A surface that mixes charged and aromatic side chains poses a double problem: a binder has to cover the nonpolar parts without stranding charges away from water. The site considered here, on probable plastid-lipid-associated protein 11 (PAP11) from Arabidopsis thaliana chloroplasts, was such a surface, and the binder was an antibody Fv. All structures and binding outcomes were computed predictions of the interface, untested by experiment.

Target sequence: CSIFANPAQRAKRKLLELISEEDRGLRTQKDPKKRDEIVNAIESMTVIGRSSITTDDSLSATWRLLWTTEKEQLFIIEKAGLFGTTAGDVLQVIDVNKRILNNVITFPPDGVFFVRSDIDIASPQRVNFRFNSAVLRGKNWELPLPPFGKGWFENVYMDGEIRVAKDIRGDYLIVDRAPYNWTESFV

Starting Fv: VH: QVQLQESGPGLVKPSQTLSLTCTVSGYTFTSYYIHWVRQAPGQGLEWMGSINPSGGSTSYNQKFKDRLTISKDTSKNQVVLTMTNMDPVDTATYYCARDSGYDLFYYGMDVWGHGTLVTVSS VL: DIVMTQTPLSLPVTPGEPASISCRASQSVSSYLAWYQQKPGQAPRLLIYDASNRATGIPPRFSGSGYGTDFTLTINNIESEDAAYYFCQQYDNWPYTFGEGTKVEIK

Predicted complex (target, then binder):
């Protein structure tokens, strides 16, 4: 590592260290001091990233959850055992050119809950979305769920490895680029 | 019936710390975000911040970031606003309000408390 | 911060007639706009969210329209109980901000 590593790389390392043992946010829910430290580190990343374009073609990826404050995702992750399973990777699959975003929660070996959305780029850092449909799927079955609402998120920092986002409700999301591509299977 | 009620001191001296409590009833406390909004006499509304009571995640108006803390007590169905270094310009009615949204959505603040007037004066 | 400018600031109205209140944002807020009613000594009441959707329990005489920077709250068939202050609120960007309000009063 170069002794001339820029402030962005140091801030990114600090953020990743702070979230590394927080169980994607489950432990942070119970530790307000730790959450405040992480949020402060996110604000440093926001300052670093505020002039960048985070909605270009490089946003198209399979993104994997590292940490969030969003209660619904954390509830599903925590309570998966009540349904006889454990939550695997939690993903955002984005294709900017096709204007789609799929939110995915995997339940190995065969389960998935996913929400299909349309997106539009509202600004250099902001994405609007509208949910179209939701599906809960197991090995030999699929249950469609009613679609719901819309919102926005803002990618306050993005590079070749991670993305940091804030949303309309004030929740935070930190994701990395998955080493695989997730695609929707047809039933 | 869904209800929110603010409580706390009506008078605070300059430089002191304000603590206000929002007590909720009639719904599951952890299911909805709570916002704090204030209104100076004869003035408009000013959003201060919010909390997700499920995990305690907060967002603050940057104007107040250095002196505002929003916290929760799930066992009492309460959200607490704490603001340090009060000044006479902070004299206002303080409201807590429930966010009607779910997940990434915001559908406005559909249930409000009655508000509590806080006067900051020596 | 996104500045929300309401016009008019005072609106005398006659019962049974329509009234309109304008709200202009200093930058696009897309459709992320809400309207509230506030009577003296009371907390605000949510009327409209997402620029045009009525909140639960709001009479159909209230309607909202607009996109981007220019929004309108329309009250058809004004009733005496509609005398109040009306506020727009954007939630496109932090901090959420409100307009200064429009006082609707019966002539």
């Amino acid at each position: 590592c170069s002794i001339f590593a820029n402030p962005a790389q140091r801030a990114k390392r600090k953020l990743l260290e702070l979230i590394s043992e927080e169980d994607r946010g489950l432990r942070t829910q119970k530790d307000p001091k730790k959450r405040d430290e992480i949020v402060n580190a996110i604000e440093s990343m926001t300052v670093i990233g505020r002039s960048s374009i985070t909605t270009d073609d490089s946003l198209s990826a399979t993104w994997r959850l590292l940490w969030t404050t969003e209660k619904e995702q954390l509830f599903i992750i925590e309570k998966a055992g009540l349904f006889g399973t454990t939550a695997g990777d939690v993903l955002q699959v984005i294709d900017v050119n096709k204007r789609i975003l799929n939110n995915v929660i995997t339940f190995p070996p065969d389960g998935v809950f996913f929400v299909r959305s349309d997106i539009d780029i509202a600004s250099p850092q902001r994405v609007n979305f509208r949910f179209n449909s939701a599906v809960l799927r197991g090995k030999n079955w699929e249950l469609p769920l009613p679609p719901f609402g819309k919102g926005w998120f803002e990618n306050v920092y993005m590079d070749g490895e991670i993305r940091v986002a804030k949303d309309i409700r004030g929740d935070y999301l930190i994701v990395d680029r998955a080493p695989y591509n997730w695609t929707e299977s047809f039933v | 019936q869904v209800q929110l009620q603010e409580s706390g001191p009506g008078l605070v001296k300059p430089s002191q710390t304000l603590s206000l409590t929002c007590t909720v009833s009639g719904y599951t406390f952890t299911s909805y975000y709570i916002h704090w909004v204030r209104q100076a006499p004869g003035q408009g509304l000013e959003w201060m911040g919010s909390i997700n009571p499920s995990g305690g995640s907060t967002s603050y108006n940057q104007k107040f970031k250095d002196r505002l803390t929003i916290s929760k007590d799930t066992s009492k169905n309460q959200v607490v606003l704490t603001m340090t270094n009060m000044d006479p310009v902070d004299t206002a009615t303080y409201y807590c309000a429930r966010d009607s949204g779910y997940d990434l959505f915001y559908y406005g603040m559909d249930v409000w408390g009655h508000g509590t007037l806080v006067t900051v004066s020596s | 911060d996104i500045v929300m400018t309401q016009t008019p600031l005072s609106l005398p109205v006659t019962p049974g007639e329509p009234a309109s209140i304008s709200c202009r944002a200093s930058q696009s807020v897309s459709s992320y706009l809400a309207w509230y009613q506030q009577k003296p000594g009371q907390a605000p009441r949510l009327l409209i969210y997402d620029a045009s959707n009525r909140a639960t329990g709001i009479p159909p005489r209230f309607s909202g329209s607009g996109y981007g920077t220019d929004f309108t709250l329309t009250i058809n068939n004004i009733e005496s109980e509609d005398a109040a202050y009306y506020f727009c609120q954007q939630y496109d960007n932090w901090p959420y901000t409100f307009g200064e309000g429009t006082k609707v009063e019966i002539k």

Residues were numbered sequentially along each chain, not by an antibody scheme. Those marked heavy or light belong to the Fv, and all others to the target. Each variant was built on and compared with the reference, the best design up to that point. The first reference was the starting Fv, which had no reliably predicted binding mode.

## Variant 1: heavy Ser57→Asp

Heavy Ser57→Asp, in CDR-H2, scored as poorly as the reference and was not kept. With either a hydroxyl or a carboxylate here, the Fv's placement was too uncertain for contacts to be assigned.

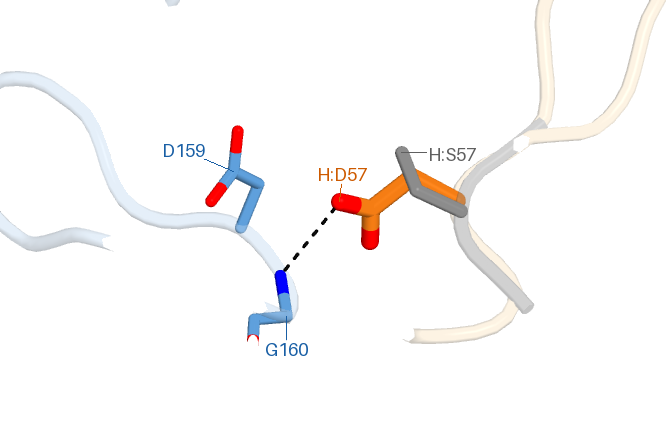
Heavy Ser57→Asp near target Asp159 and Gly160, with the old binder laid onto the new pose, the old side chain gray, the new one orange and target residues blue. In every panel, a dashed line is a polar contact in that particular model; some don't hold up in repeat predictions, and the text doesn't count them.

## Variant 2: heavy Asp103→Asn

Predicted binding stayed equally poor with heavy Asp103→Asn, in CDR-H3. Removing the charge while keeping the size did not settle the Fv on the target, and the reference stood.

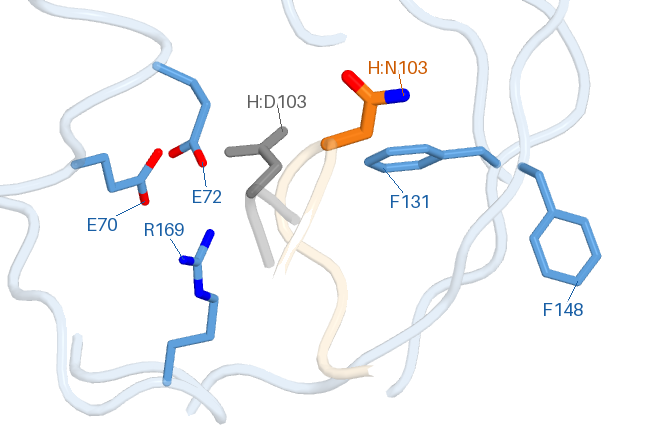
Heavy Asp103→Asn with target Glu70, Glu72, Phe131, Phe148 and Arg169.

## Variant 3: heavy Ser50→Trp

Heavy Ser50→Trp scored level with the reference and was set aside. A bulky ring at this CDR-H2 position yielded no dependable interface.

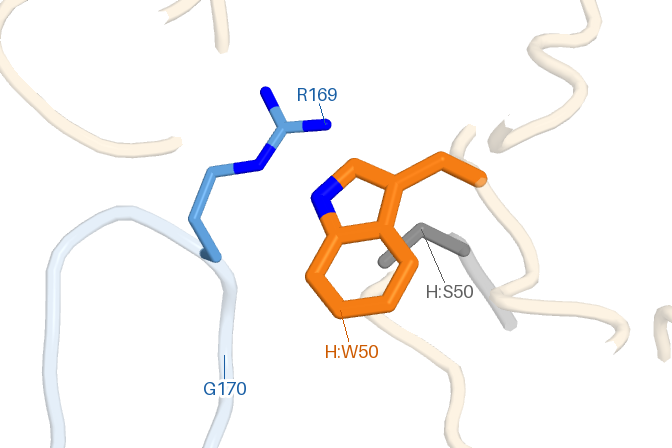
Heavy Ser50→Trp with target Arg169 and Gly170.

## Variant 4: heavy Asp103→Trp

With heavy Asp103→Trp, computed binding remained just as poor. Exchanging the acid for a large aromatic group was not enough by itself to define a binding mode, so the reference was unchanged.

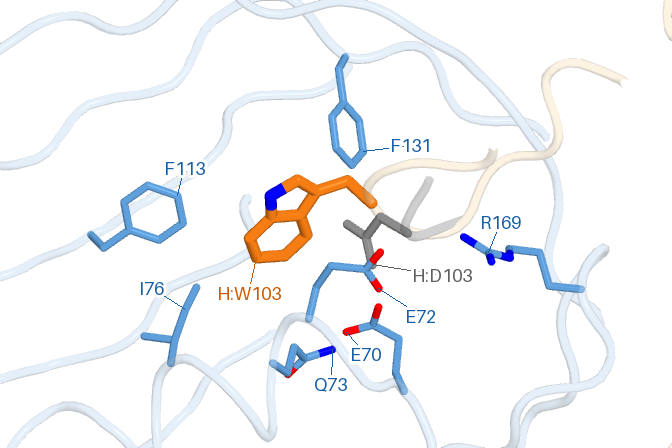
Heavy Asp103→Trp with target Glu70, Glu72, Ile76, Phe113 and Phe131.

## Variant 5: heavy Ser54→Asp, Ser57→Glu and Asp103→Asn

Together, heavy Ser54→Asp, Ser57→Glu and Asp103→Asn scored as low as the reference and were dropped. Shifting negative charge from CDR-H3 to CDR-H2 left the placement unresolved.

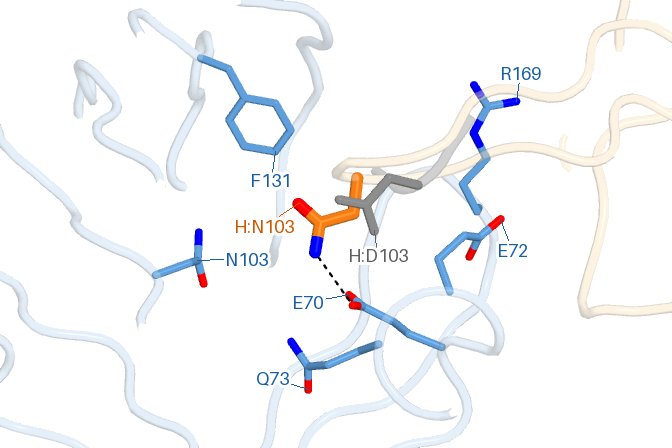
Heavy Asp103→Asn with target Glu70, Glu72, Gln73, Phe131 and Arg169.

## Variant 6: heavy Ser57→Tyr and Asp103→Trp

Heavy Ser57→Tyr with heavy Asp103→Trp scored far above the reference and replaced it. A defined interface appeared, in which heavy Tyr57 lay against Arg35, Val39, Trp67 and Thr69. Heavy Trp103 contacted Glu70, Glu72 and Gln73 as well as the nonpolar Ile76, Phe113 and Phe148, while its backbone hydrogen-bonded to Glu72 and Arg169.

The rings plausibly anchored two loops on separate patches, each pairing a broad nonpolar face with a polar group suited to mixed surroundings. Since the tryptophan alone had not helped, the tyrosine was needed for this gain, although it was never tested by itself.

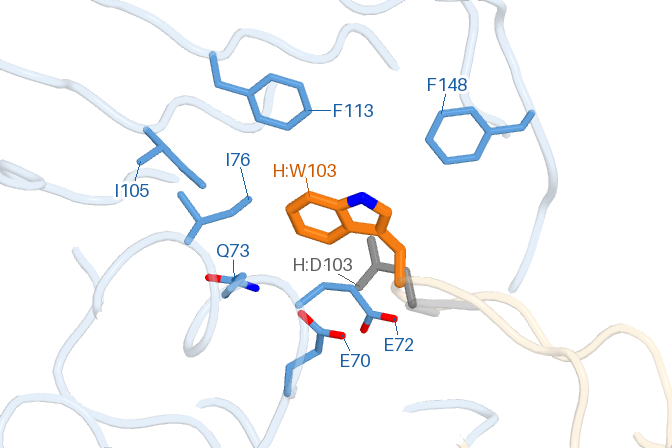
Heavy Asp103→Trp with target Glu70, Glu72, Gln73, Ile76, Phe113 and Phe148.

## Variant 7: light Asp92→Ile

Light Asp92→Ile, in CDR-L3, left predicted binding about the same and was not adopted. The salt bridge to Arg126 disappeared, but backbone hydrogen bonds to Arg126 and Trp152 survived. The heavy chain lost some packing and gained other contacts, including backbone hydrogen bonds from heavy Gly101. The salt bridge therefore seemed dispensable, or at least replaceable.

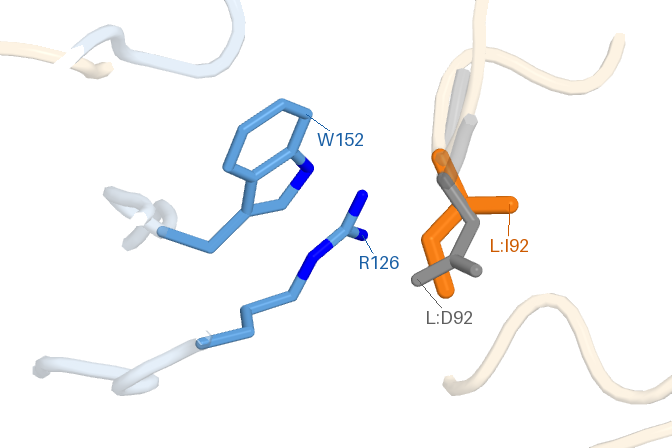
Light Asp92→Ile with target Arg126 and Trp152.

## Variant 8: heavy Trp103→Tyr

Computed binding probably went down with heavy Trp103→Tyr, so tryptophan was retained. Tyrosine preserved the backbone hydrogen bonds and the contacts with Glu70, Glu72 and Gln73, but touched Phe131 in place of Ile76, Phe113 and Phe148. The smaller ring may have covered this nonpolar patch less completely.

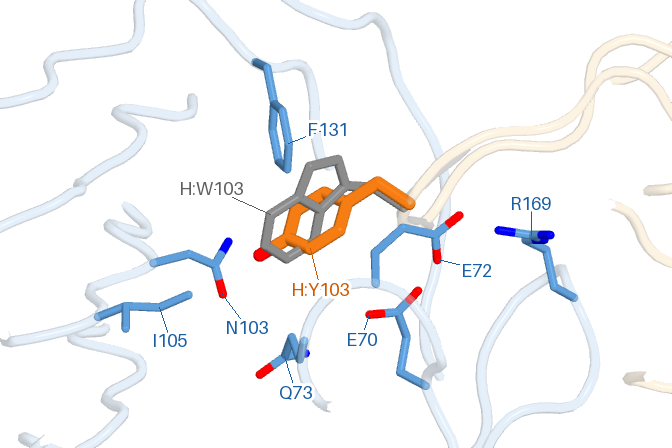
Heavy Trp103→Tyr with target Glu70, Glu72, Gln73, Phe131 and Arg169.

## Variant 9: heavy Thr30→Asp and Ser59→Asn

The pairing of heavy Thr30→Asp and heavy Ser59→Asn scored below the reference and was discarded. Heavy Thr30 had grazed Lys71, whereas the aspartate found no stable partner. Heavy Ser59 had brushed Gly170, and the asparagine added only marginal contact with Lys166.

These peripheral changes explained little. The cost may have been indirect, since hydrogen bonds from heavy Ser31 to Lys71 and from heavy Ser54 to Gln29 were lost, but it could not be assigned to either mutation.

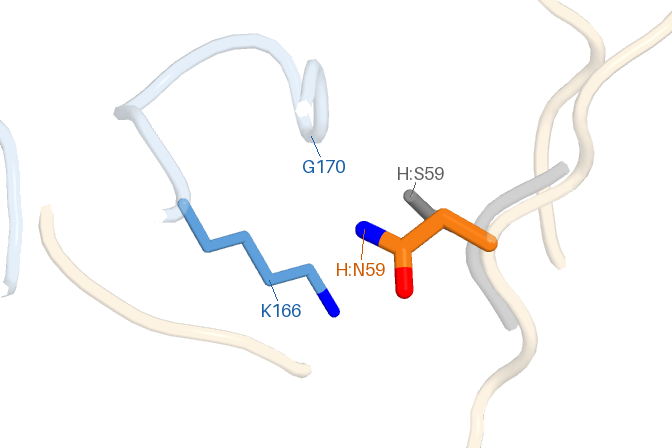
Heavy Ser59→Asn with target Lys166 and Gly170.

## Variant 10: heavy Tyr102→Asp, heavy Trp103→Tyr and light Ser31→Asp

Combining heavy Tyr102→Asp, heavy Trp103→Tyr and light Ser31→Asp made little difference to predicted binding, and the reference stood. Heavy Tyr102 had rested on Glu72 and Phe148, while its replacement put a negative charge beside the acidic Glu72. Heavy Tyr103 again missed Ile76, Phe113 and Phe148. In CDR-L1, light Asp31 turned a hydrogen bond with Lys150 into a salt bridge. That pairing may have offset losses in CDR-H3, though the effects were not separated.

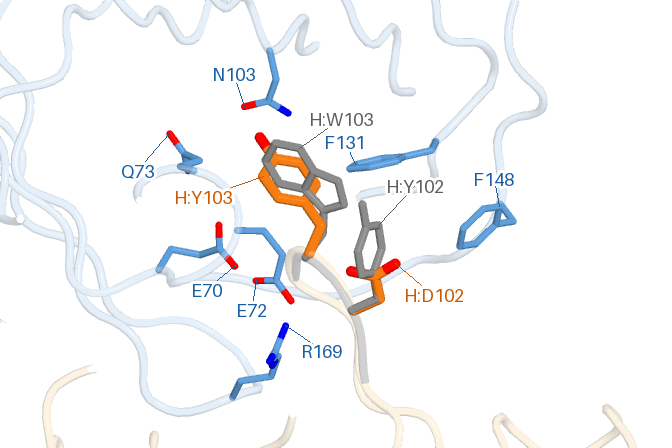
Heavy Trp103→Tyr and Tyr102→Asp with target Glu70, Glu72, Phe131, Phe148 and Arg169.

## Variant 11: heavy Leu104→Phe and light Ser31→Asp

With heavy Leu104→Phe and light Ser31→Asp, predicted binding was stronger, and this variant became the reference. The leucine had contacted Phe129 and Asp167, whereas the phenylalanine met Glu70, Phe129 and Phe131, joining a small aromatic cluster. Light Asp31 again replaced the hydrogen bond to Lys150 with a salt bridge. Both ring packing and charge pairing were plausible contributors, but neither was isolated, and contacts also shifted elsewhere.

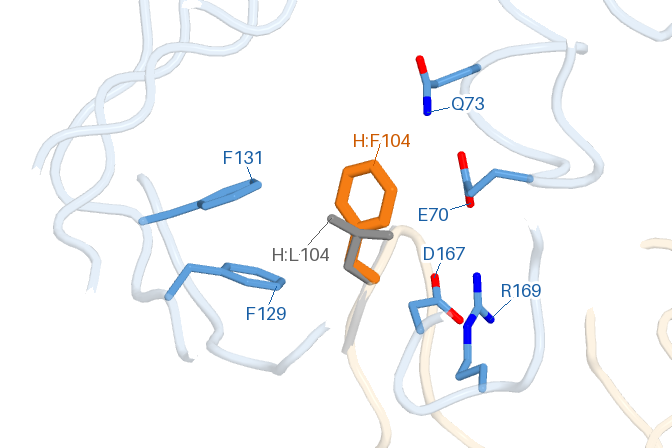
Heavy Leu104→Phe with target Glu70, Phe129, Phe131 and Asp167.

## Variant 12: heavy Ser31→Asp

Heavy Ser31→Asp, in CDR-H1, scored about level with the reference and was not carried forward. Both residues hydrogen-bonded to Lys71 through the backbone. The new carboxylate formed no salt bridge with that lysine, which may explain why the charge added nothing.

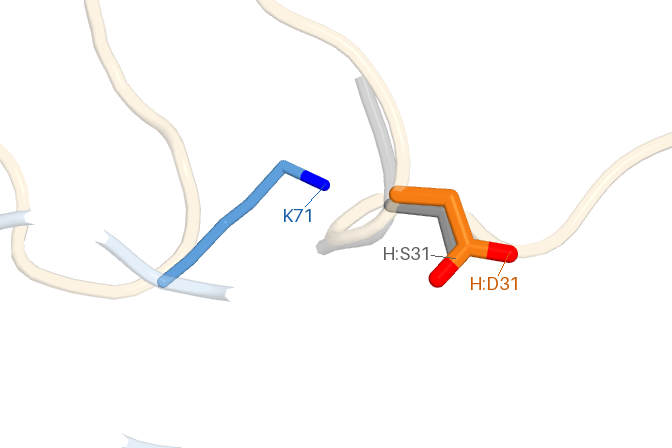
Heavy Ser31→Asp with target Lys71.

## Variant 13: heavy Ser31→Arg and Tyr57→Ser

After heavy Ser31→Arg and heavy Tyr57→Ser, computed binding went down, and the reference was kept. Heavy Arg31 maintained the backbone hydrogen bond to Lys71, but heavy Ser57 reached only Thr69, giving up Arg35, Val39 and Trp67. New polar contacts, including a salt bridge from heavy Asp99 to Arg169, did not make up the difference. Loss of the ring was the likelier cause, in keeping with variants 4 and 6, although a penalty from arginine near Lys71 could not be excluded.

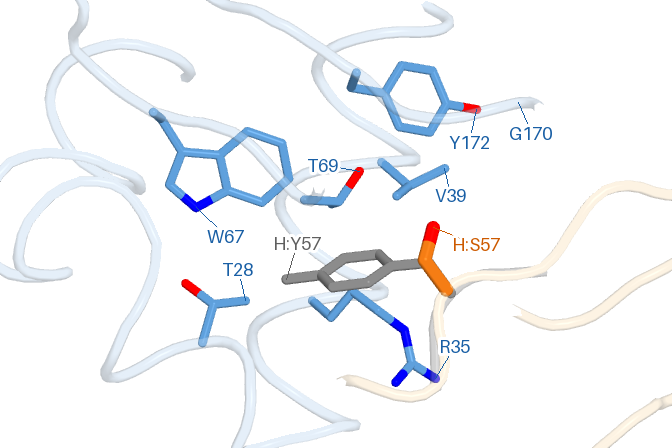
Heavy Tyr57→Ser with target Arg35, Val39, Trp67 and Thr69.

## Variant 14: heavy Gly101→Ser

Heavy Gly101→Ser scored above the reference and was adopted. Glycine had only skimmed Arg169, and serine added a glancing contact with Lys71, too little to explain the gain. Elsewhere, light Asp50 formed a salt bridge with Lys150, and hydrogen bonds returned from heavy Ser54 to Gln29 and from light Asp92 to Trp152, while heavy Phe105 left Phe129 and Phe131. Serine, being less flexible than glycine, may have restrained CDR-H3 and adjusted how the Fv sat.

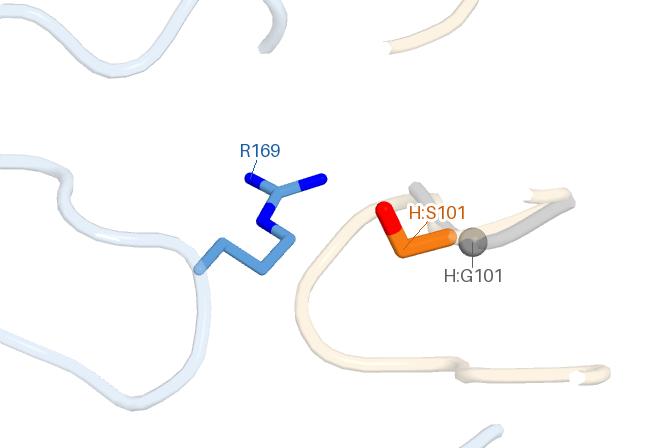
Heavy Gly101→Ser with target Arg169.

## Final design and predicted preferences

Variant 14 was the best overall and scored far above the starting Fv. It carried heavy Ser57→Tyr, Gly101→Ser, Asp103→Trp and Leu104→Phe, together with light Ser31→Asp.

Final Fv: VH: QVQLQESGPGLVKPSQTLSLTCTVSGYTFTSYYIHWVRQAPGQGLEWMGSINPSGGYTSYNQKFKDRLTISKDTSKNQVVLTMTNMDPVDTATYYCARDSSYWFFYYGMDVWGHGTLVTVSS VL: DIVMTQTPLSLPVTPGEPASISCRASQSVSDYLAWYQQKPGQAPRLLIYDASNRATGIPPRFSGSGYGTDFTLTINNIESEDAAYYFCQQYDNWPYTFGEGTKVEIK

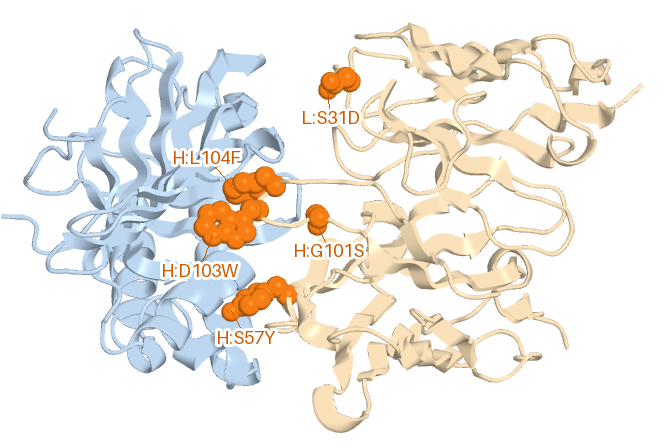
The whole final complex, with the target pale blue, the binder pale orange and the side chains that differ from the start as orange spheres.

The predictions favored aromatic anchors on two heavy-chain loops: tyrosine at heavy 57 against Arg35, Val39, Trp67 and Thr69, and tryptophan, probably in preference to tyrosine, at heavy 103 against Glu72, Ile76 and Phe113. They also favored, as a pair, phenylalanine at heavy 104 beside Phe129 and Phe131 and aspartate at light 31 facing Lys150. Serine was preferred to glycine at heavy 101, apparently for indirect reasons. Around these positions, light Tyr32 and light Trp94 supplied further modelled packing, and heavy Tyr33 and heavy Asn52 hydrogen-bonded to Asp171, though none of these was varied.

The predictions argued against shrinking the anchors and against combining aspartate at heavy 30 with asparagine at heavy 59. They gave no reason to add acids merely because a target lysine lay nearby, and even a modelled salt bridge, as at light 92, could be lost at little cost.